Side-chain changes in a minibinder against a fungal CBM1 protein

The target was a CBM1 domain-containing protein from Laetiporus sulphureus 93-53, possibly just one domain of it: MTTFSTFVRTALVLVFVAQKAVAYRCYCVYPDGGSANTVSEICCVQTGGEWEGPTYCNVGADFGSFSRCCTDPSEGRENYHDSCYA

The starting minibinder, 92 residues long, was: GVVYTLAELEALAAEVSASDITADFLLHIDAEPPEDPDLNGVPEAAVALVILRELERQGREVPDDQEFEIFAERVGENVRGRPVYEVWARPV

Here is the predicted structure of the unmutated complex.
Amino acid sequence: MTTFSTFVRTALVLVFVAQKAVAYRCYCVYPDGGSANTVSEICCVQTGGEWEGPTYCNVGADFGSFSRCCTDPSEGRENYHDSCYA
Amino acid sequence: GVVYTLAELEALAAEVSASDITADFLLHIDAEPPEDPDLNGVPEAAVALVILRELERQGREVPDDQEFEIFAERVGENVRGRPVYEVWARPV
Repeated sequence: MTTFSTFVRTALVLVFVAQKAVAYRCYCVYPDGGSANTVSEICCVQTGGEWEGPTYCNVGADFGSFSRCCTDPSEGRENYHDSCYA
Repeated sequence: GVVYTLAELEALAAEVSASDITADFLLHIDAEPPEDPDLNGVPEAAVALVILRELERQGREVPDDQEFEIFAERVGENVRGRPVYEVWARPV
């Protein structure tokens, strides 16, 4: 009986499509609001995002690791912020 | 785009403090801007400031009479509720 298996596959596909449909473009930002493009690339590489330069990283649905890299106080970036938009 | 000299950008930027900026900018320095849009509805003083800050960060010596073609367009709102603008500036 394939009907039950088809329903489960449809539900899983919808979950994946929903996750993939929410793709965030992220970049790191100086305190003045300007893009910190070099830092954005560093953070993109460190967190496994797709660098779509020269200005932003495609991080998919989970931008938390990227955001923490942008604002990393051990790098002197405690006053920076991230900017992630769909 | 709109053409400003460096001196005109400096005059615009003097009207704003970086701490008063409530928008974020994606900067494309030395890149050809899109042909259609202009600067209507953009925060021109903030755009000037972030361009000048980027030129300074790059260590570029730019004469006061160097002209730049500038285009900016609102591209969205980030997850923190801040407007996001994409900005192009190229020397002309």

The site combined target strand residues, including Y24, Y27, V29 and H81 to Y85, with the loop from Y30 to S35 and the neighbouring P54 and T55. The binder's second strand, around D24 to H28, made backbone hydrogen bonds to target G33, S35 and N37. Its second helix covered target Y30 and D32, while its third and fourth strands and the loop between them met target D82 to Y85.

Every structure and binding outcome here came from prediction, and nothing was measured. Each design was made from the best one so far, called the reference, and compared with it.

1. Next to the reference, the V50S design was predicted to bind equally well. Binder V50, in the second helix, had rested against target D32 and G34, whereas the smaller, polar serine only grazed G34 and S35. Binder I21 moved against target D32, and the binder's backbone hydrogen bond to target N37 was lost, among other shifts. New contacts may have offset the losses.

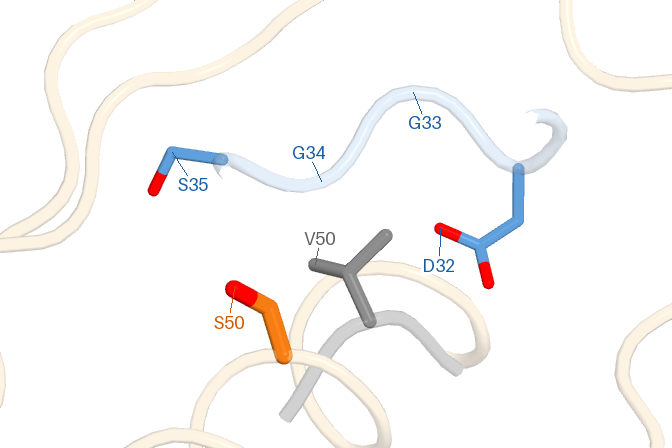
V50S is shown beside target D32 to S35, with the old side chain in gray, the new one in orange and target residues in blue. In every panel, a dashed line is a polar contact in that particular model; the description keeps to bonds found in a majority of the models.

2. The design carrying I21Y matched the reference in predicted binding. This binder loop position only brushed target D32, whether it held isoleucine or tyrosine. An aromatic ring helps when it has a surface to lie on, and this one apparently found none.

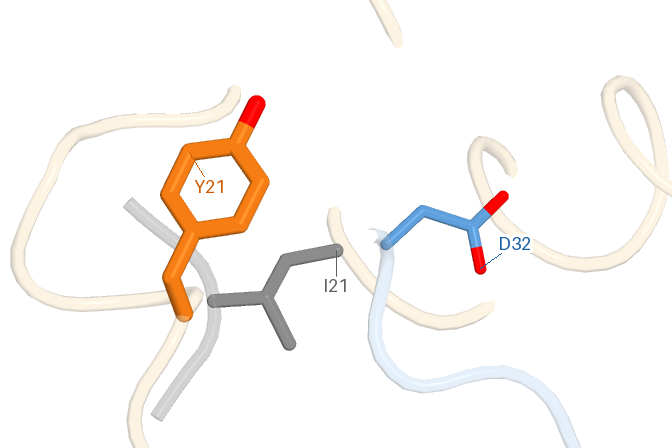
I21Y is shown with target D32.

3. With E54G, binding was expected to be comparable. Binder E54, in the second helix, had lightly touched target Y30 and S35, and glycine kept no lasting contact. Since the whole side chain could go, the glutamate probably offered little net benefit.

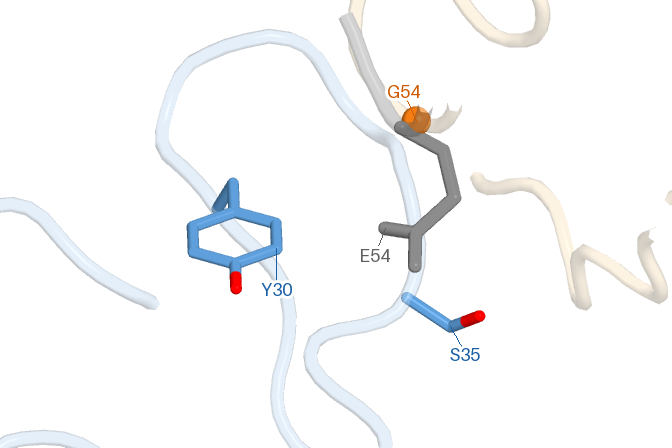
E54G is shown with target Y30 and S35.

4. The N78H design looked, in prediction, like a far worse binder than the reference. Binder N78, in the third strand, had hydrogen-bonded to target S83. With histidine, the complex could not be placed reliably, so the new contacts were unknown. A larger, rigid ring may have been unable to fit where the compact amide made its bond.

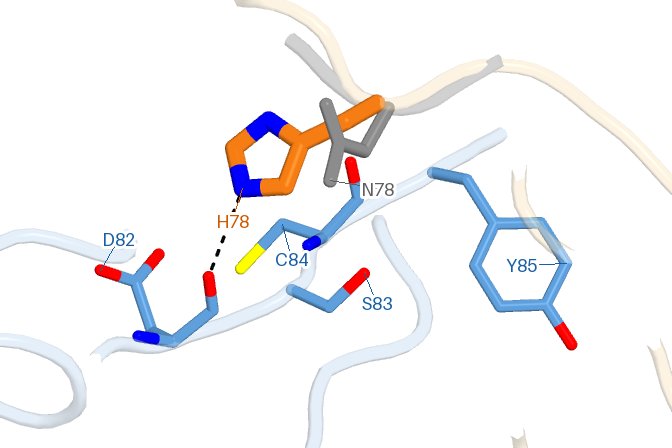
N78H is shown with target D82, S83, C84 and Y85.

5. Our model suggested that R57A left recognition of the target about the same. Binder R57, in the second helix, had lain against target Y30 and formed a salt bridge with target D32. Alanine lost the bridge and scarcely reached Y30. Meanwhile binder I21 and L49 closed on D32 and binder R53 on Y30, although some contacts elsewhere dropped out. The bridge seemed dispensable, perhaps because water competes well for exposed charges.

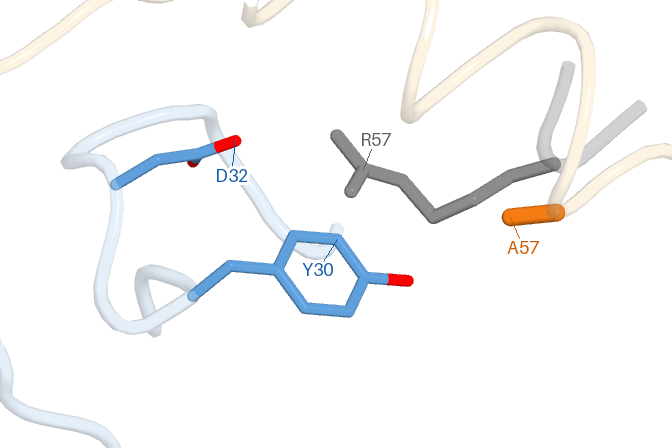
R57A is shown with target Y30 and D32.

6. Compared with the reference, the F25Y design was computed to bind about as well. Binder F25, in the second strand, had paired its backbone with target G33 and S35 and leaned on G33. Tyrosine kept the pairing and added a backbone hydrogen bond to S35, but no longer leaned on G33. Binder D24 also met target Y27. These small exchanges brought no net gain.

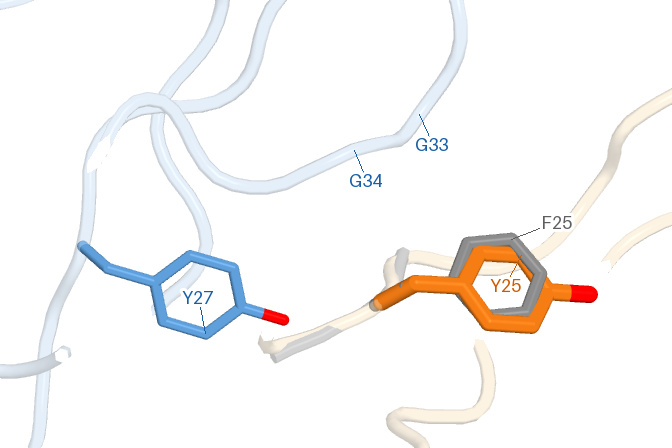
F25Y is shown with target Y27, G33 and G34.

7. The A23V design held level with the reference in modelled binding. Alanine and valine alike, in the loop before the binder's second strand, only skimmed target G33. The backbone of binder F25 gained a hydrogen bond to target Y27, but the added methyl groups found little to bury.

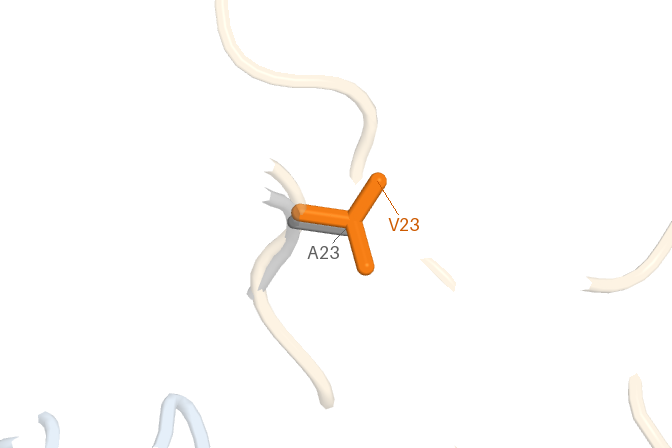
A23V is shown with no target residue close enough to be drawn.

8. When F25K was made, predicted binding stayed comparable. Lysine preserved the phenylalanine's backbone pairing with target G33 and S35 and its contact with G33, and added hydrogen bonds involving the target's D32 backbone and S35. Farther off, binder V79 left target F63, and binder D24 replaced V84 against target Y27. The position evidently did not require a ring.

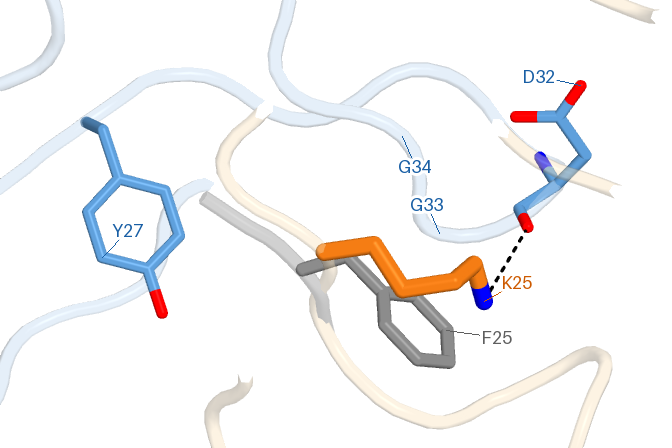
F25K is shown with target Y27, D32, G33 and G34.

9. The E32P design appeared neither better nor worse in predicted binding. This binder loop position made no persistent contact with the target before or after. Proline removes a charge and restricts the backbone, but neither change seemed to reach the interface.

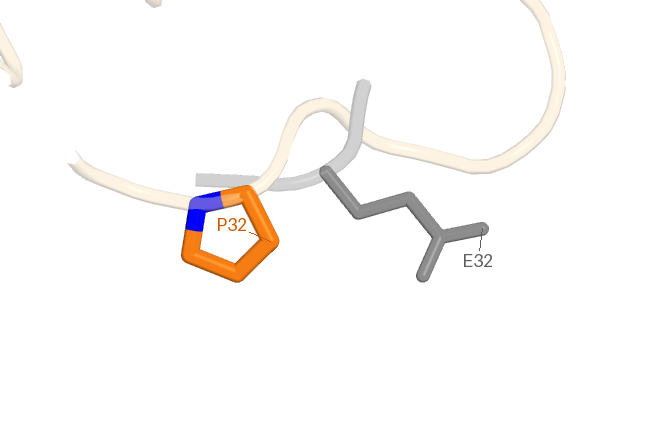
E32P is shown with no target residue near enough to appear.

10. The model indicated that F25L had little effect on recognition. Leucine lost the backbone pairing that phenylalanine had made with target G33 and S35, and only brushed G34 and S35. Binder D24 traded its hydrogen bond to target H81 for one to Y27, binder E86 bonded to target T55, and binder L26 left target Y85. The interface seemed able to compensate by rearranging.

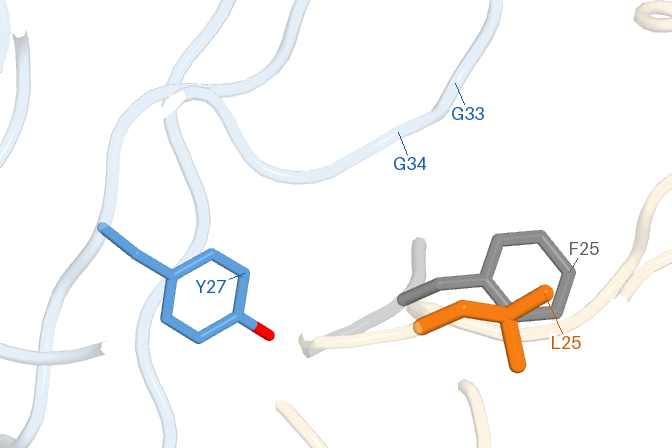
F25L is shown with target Y27, G33 and G34.

11. Set against the reference, the L27I design was predicted to bind equally well. Binder L27, in the second strand, had hydrogen-bonded through its backbone to target S35 and N37, and isoleucine did likewise. Binder D24 shifted toward target Y27, while binder V79 and V84 each gave up an aromatic partner. A strand-friendly side chain of the same size was apparently an even exchange.

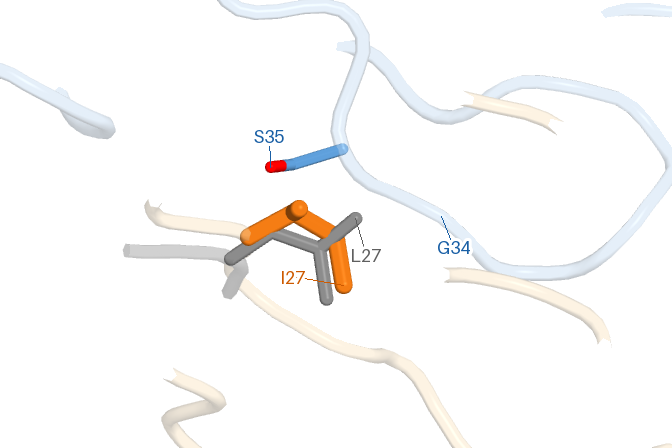
L27I is shown with target G34 and S35.

12. The design carrying H28N outperformed the reference in predicted binding. Binder H28, in the second strand, had pressed against target P54 and T55, which the smaller asparagine hardly reached. Elsewhere, binder D24 gained contact with target Y27, and binder L27 with target G34. Removing the ring may have let the strand settle more closely, so a contact need not be a helpful one. This design became the reference.

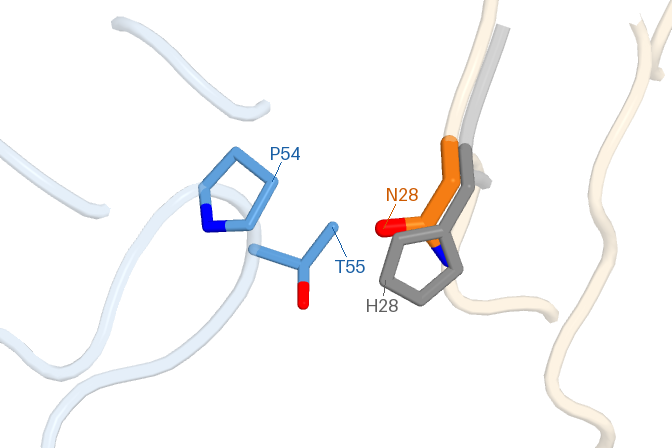
H28N is shown with target P54 and T55.

13. With L26V added, binding was expected to be much the same. Binder L26, in the second strand, had nestled among target Y27, T55 and Y85. The shorter valine kept Y27 and T55 but exchanged Y85 for Y56. Binder E86 gained a hydrogen bond to target Y56, while the backbone bond to target N37 disappeared, along with other small shifts. This tyrosine-rich patch seemed to accept either aliphatic side chain.

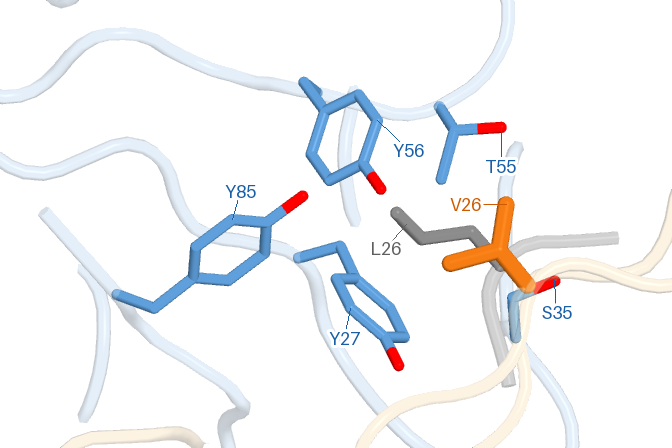
L26V is shown with target Y27, S35, T55, Y56 and Y85.

14. The P34R design looked like a better binder than the reference in prediction. Neither proline nor arginine at this binder loop position stayed in contact with the target, so the contacts did not explain the gain. A freer loop or a change in overall charge was conceivable. The substitution was kept, making H28N+P34R the reference.

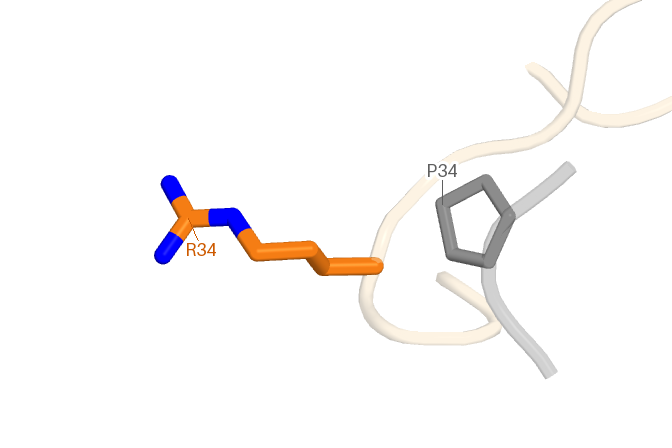
P34R is shown with the old binder laid onto the new pose and no target residue close enough to be drawn.

15. Our model suggested that E54Y enhanced recognition of the target. The binder's glutamate had just grazed target Y30, and tyrosine just grazed target N37 instead. Such light contact did not account for the result. Losing the negative charge was unlikely to be the whole reason, since glycine had done that without benefit, albeit in an earlier background. The tyrosine was carried forward into the new reference.

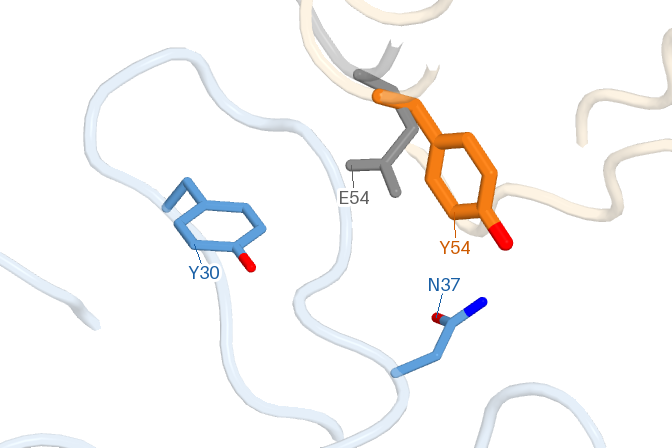
E54Y is shown with target Y30 and N37.

16. Next to the reference, the V75I design was predicted to bind far worse. Binder V75, in the third strand, had sat against target Y85. Isoleucine still did, but binder V84, in the fourth strand, lost its own contact with that ring. One extra carbon may have been enough to disturb a close fit that the valines shared.

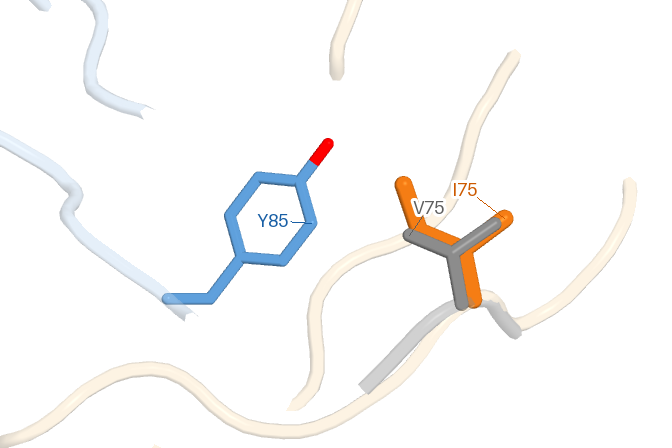
V75I is shown with target Y85.

17. The design carrying L27F fell far below the reference in modelled binding. Phenylalanine retained the backbone hydrogen bonds to target S35 and N37 but lost the leucine's contact with G34. Binder D24 also left target Y27, and binder F25 lost a backbone bond to S35. As isoleucine had been tolerated, the likely difficulty was the ring's size and shape, which may have unseated the strand.

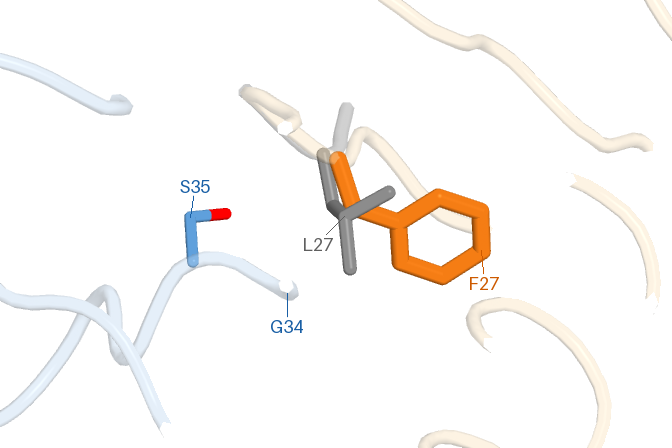
L27F is shown with target G34 and S35.

18. When F25Y was made on the current reference, binding was expected to be poorer. Tyrosine reproduced the phenylalanine's hydrogen bonds to target G33 and S35 and its contact with G33, leaving no clear explanation. The same substitution had been neutral in the starting binder, so its effect apparently depended on the rest of the sequence. Phenylalanine stayed.

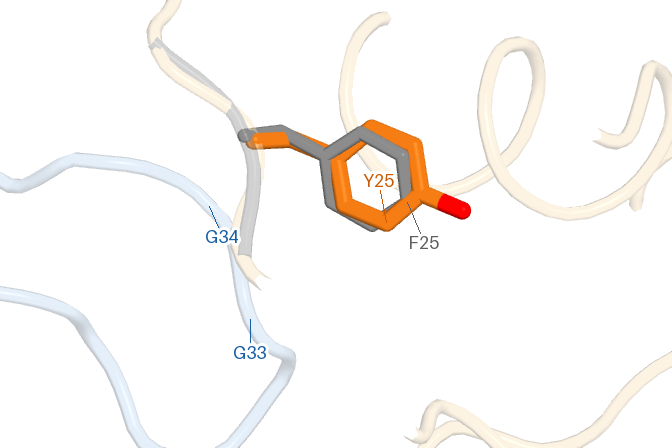
F25Y is shown with target G33 and G34.

The best design overall was H28N+P34R+E54Y, which had a confidently modelled interface and was predicted to bind far better than the start. Its sequence was: GVVYTLAELEALAAEVSASDITADFLLNIDAEPREDPDLNGVPEAAVALVILRYLERQGREVPDDQEFEIFAERVGENVRGRPVYEVWARPV

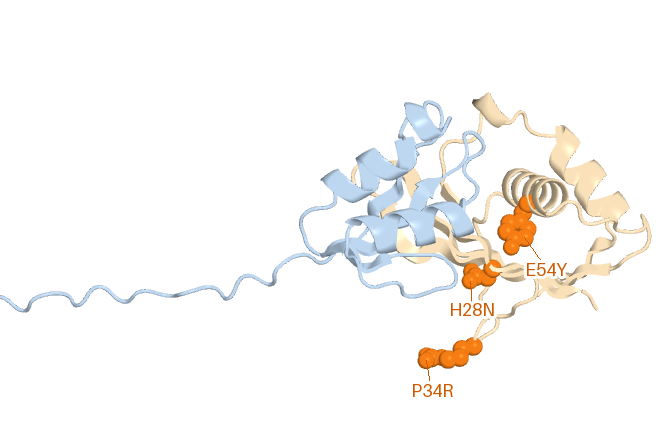
The whole final complex is shown with the target in pale blue, the binder in pale orange and the side chains that differ from the start as orange spheres.

For this target, the predictions favored a closely seated binder strand, with the backbone of positions 25 and 27 bonded to target G33, S35 and N37. Along that strand, they favored leucine or isoleucine at 27, leucine or valine at 26 against the target's tyrosines, and asparagine over histidine at 28. Phenylalanine was the safest choice at 25, and binder D24 supplied hydrogen bonds to target H81 and S83.

At the target's C-terminal strand, the favored arrangement placed binder V75 and V84 against Y85 and the compact amide of binder N78 at S83. Binder V79 paired with the backbone of target C84 and binder R80 formed a salt bridge with target D82, although neither was varied. Binder R53 and R57 answered the charge of target D32, but R57 was replaceable in the starting design. The predictions also preferred arginine at binder position 34 and tyrosine at 54, for reasons the contacts left open.

Above all, the predictions argued against added bulk where the binder already lay close to the target, as with N78H, V75I and L27F, and against assuming that a substitution tolerated in one background, such as F25Y, would be tolerated in the next.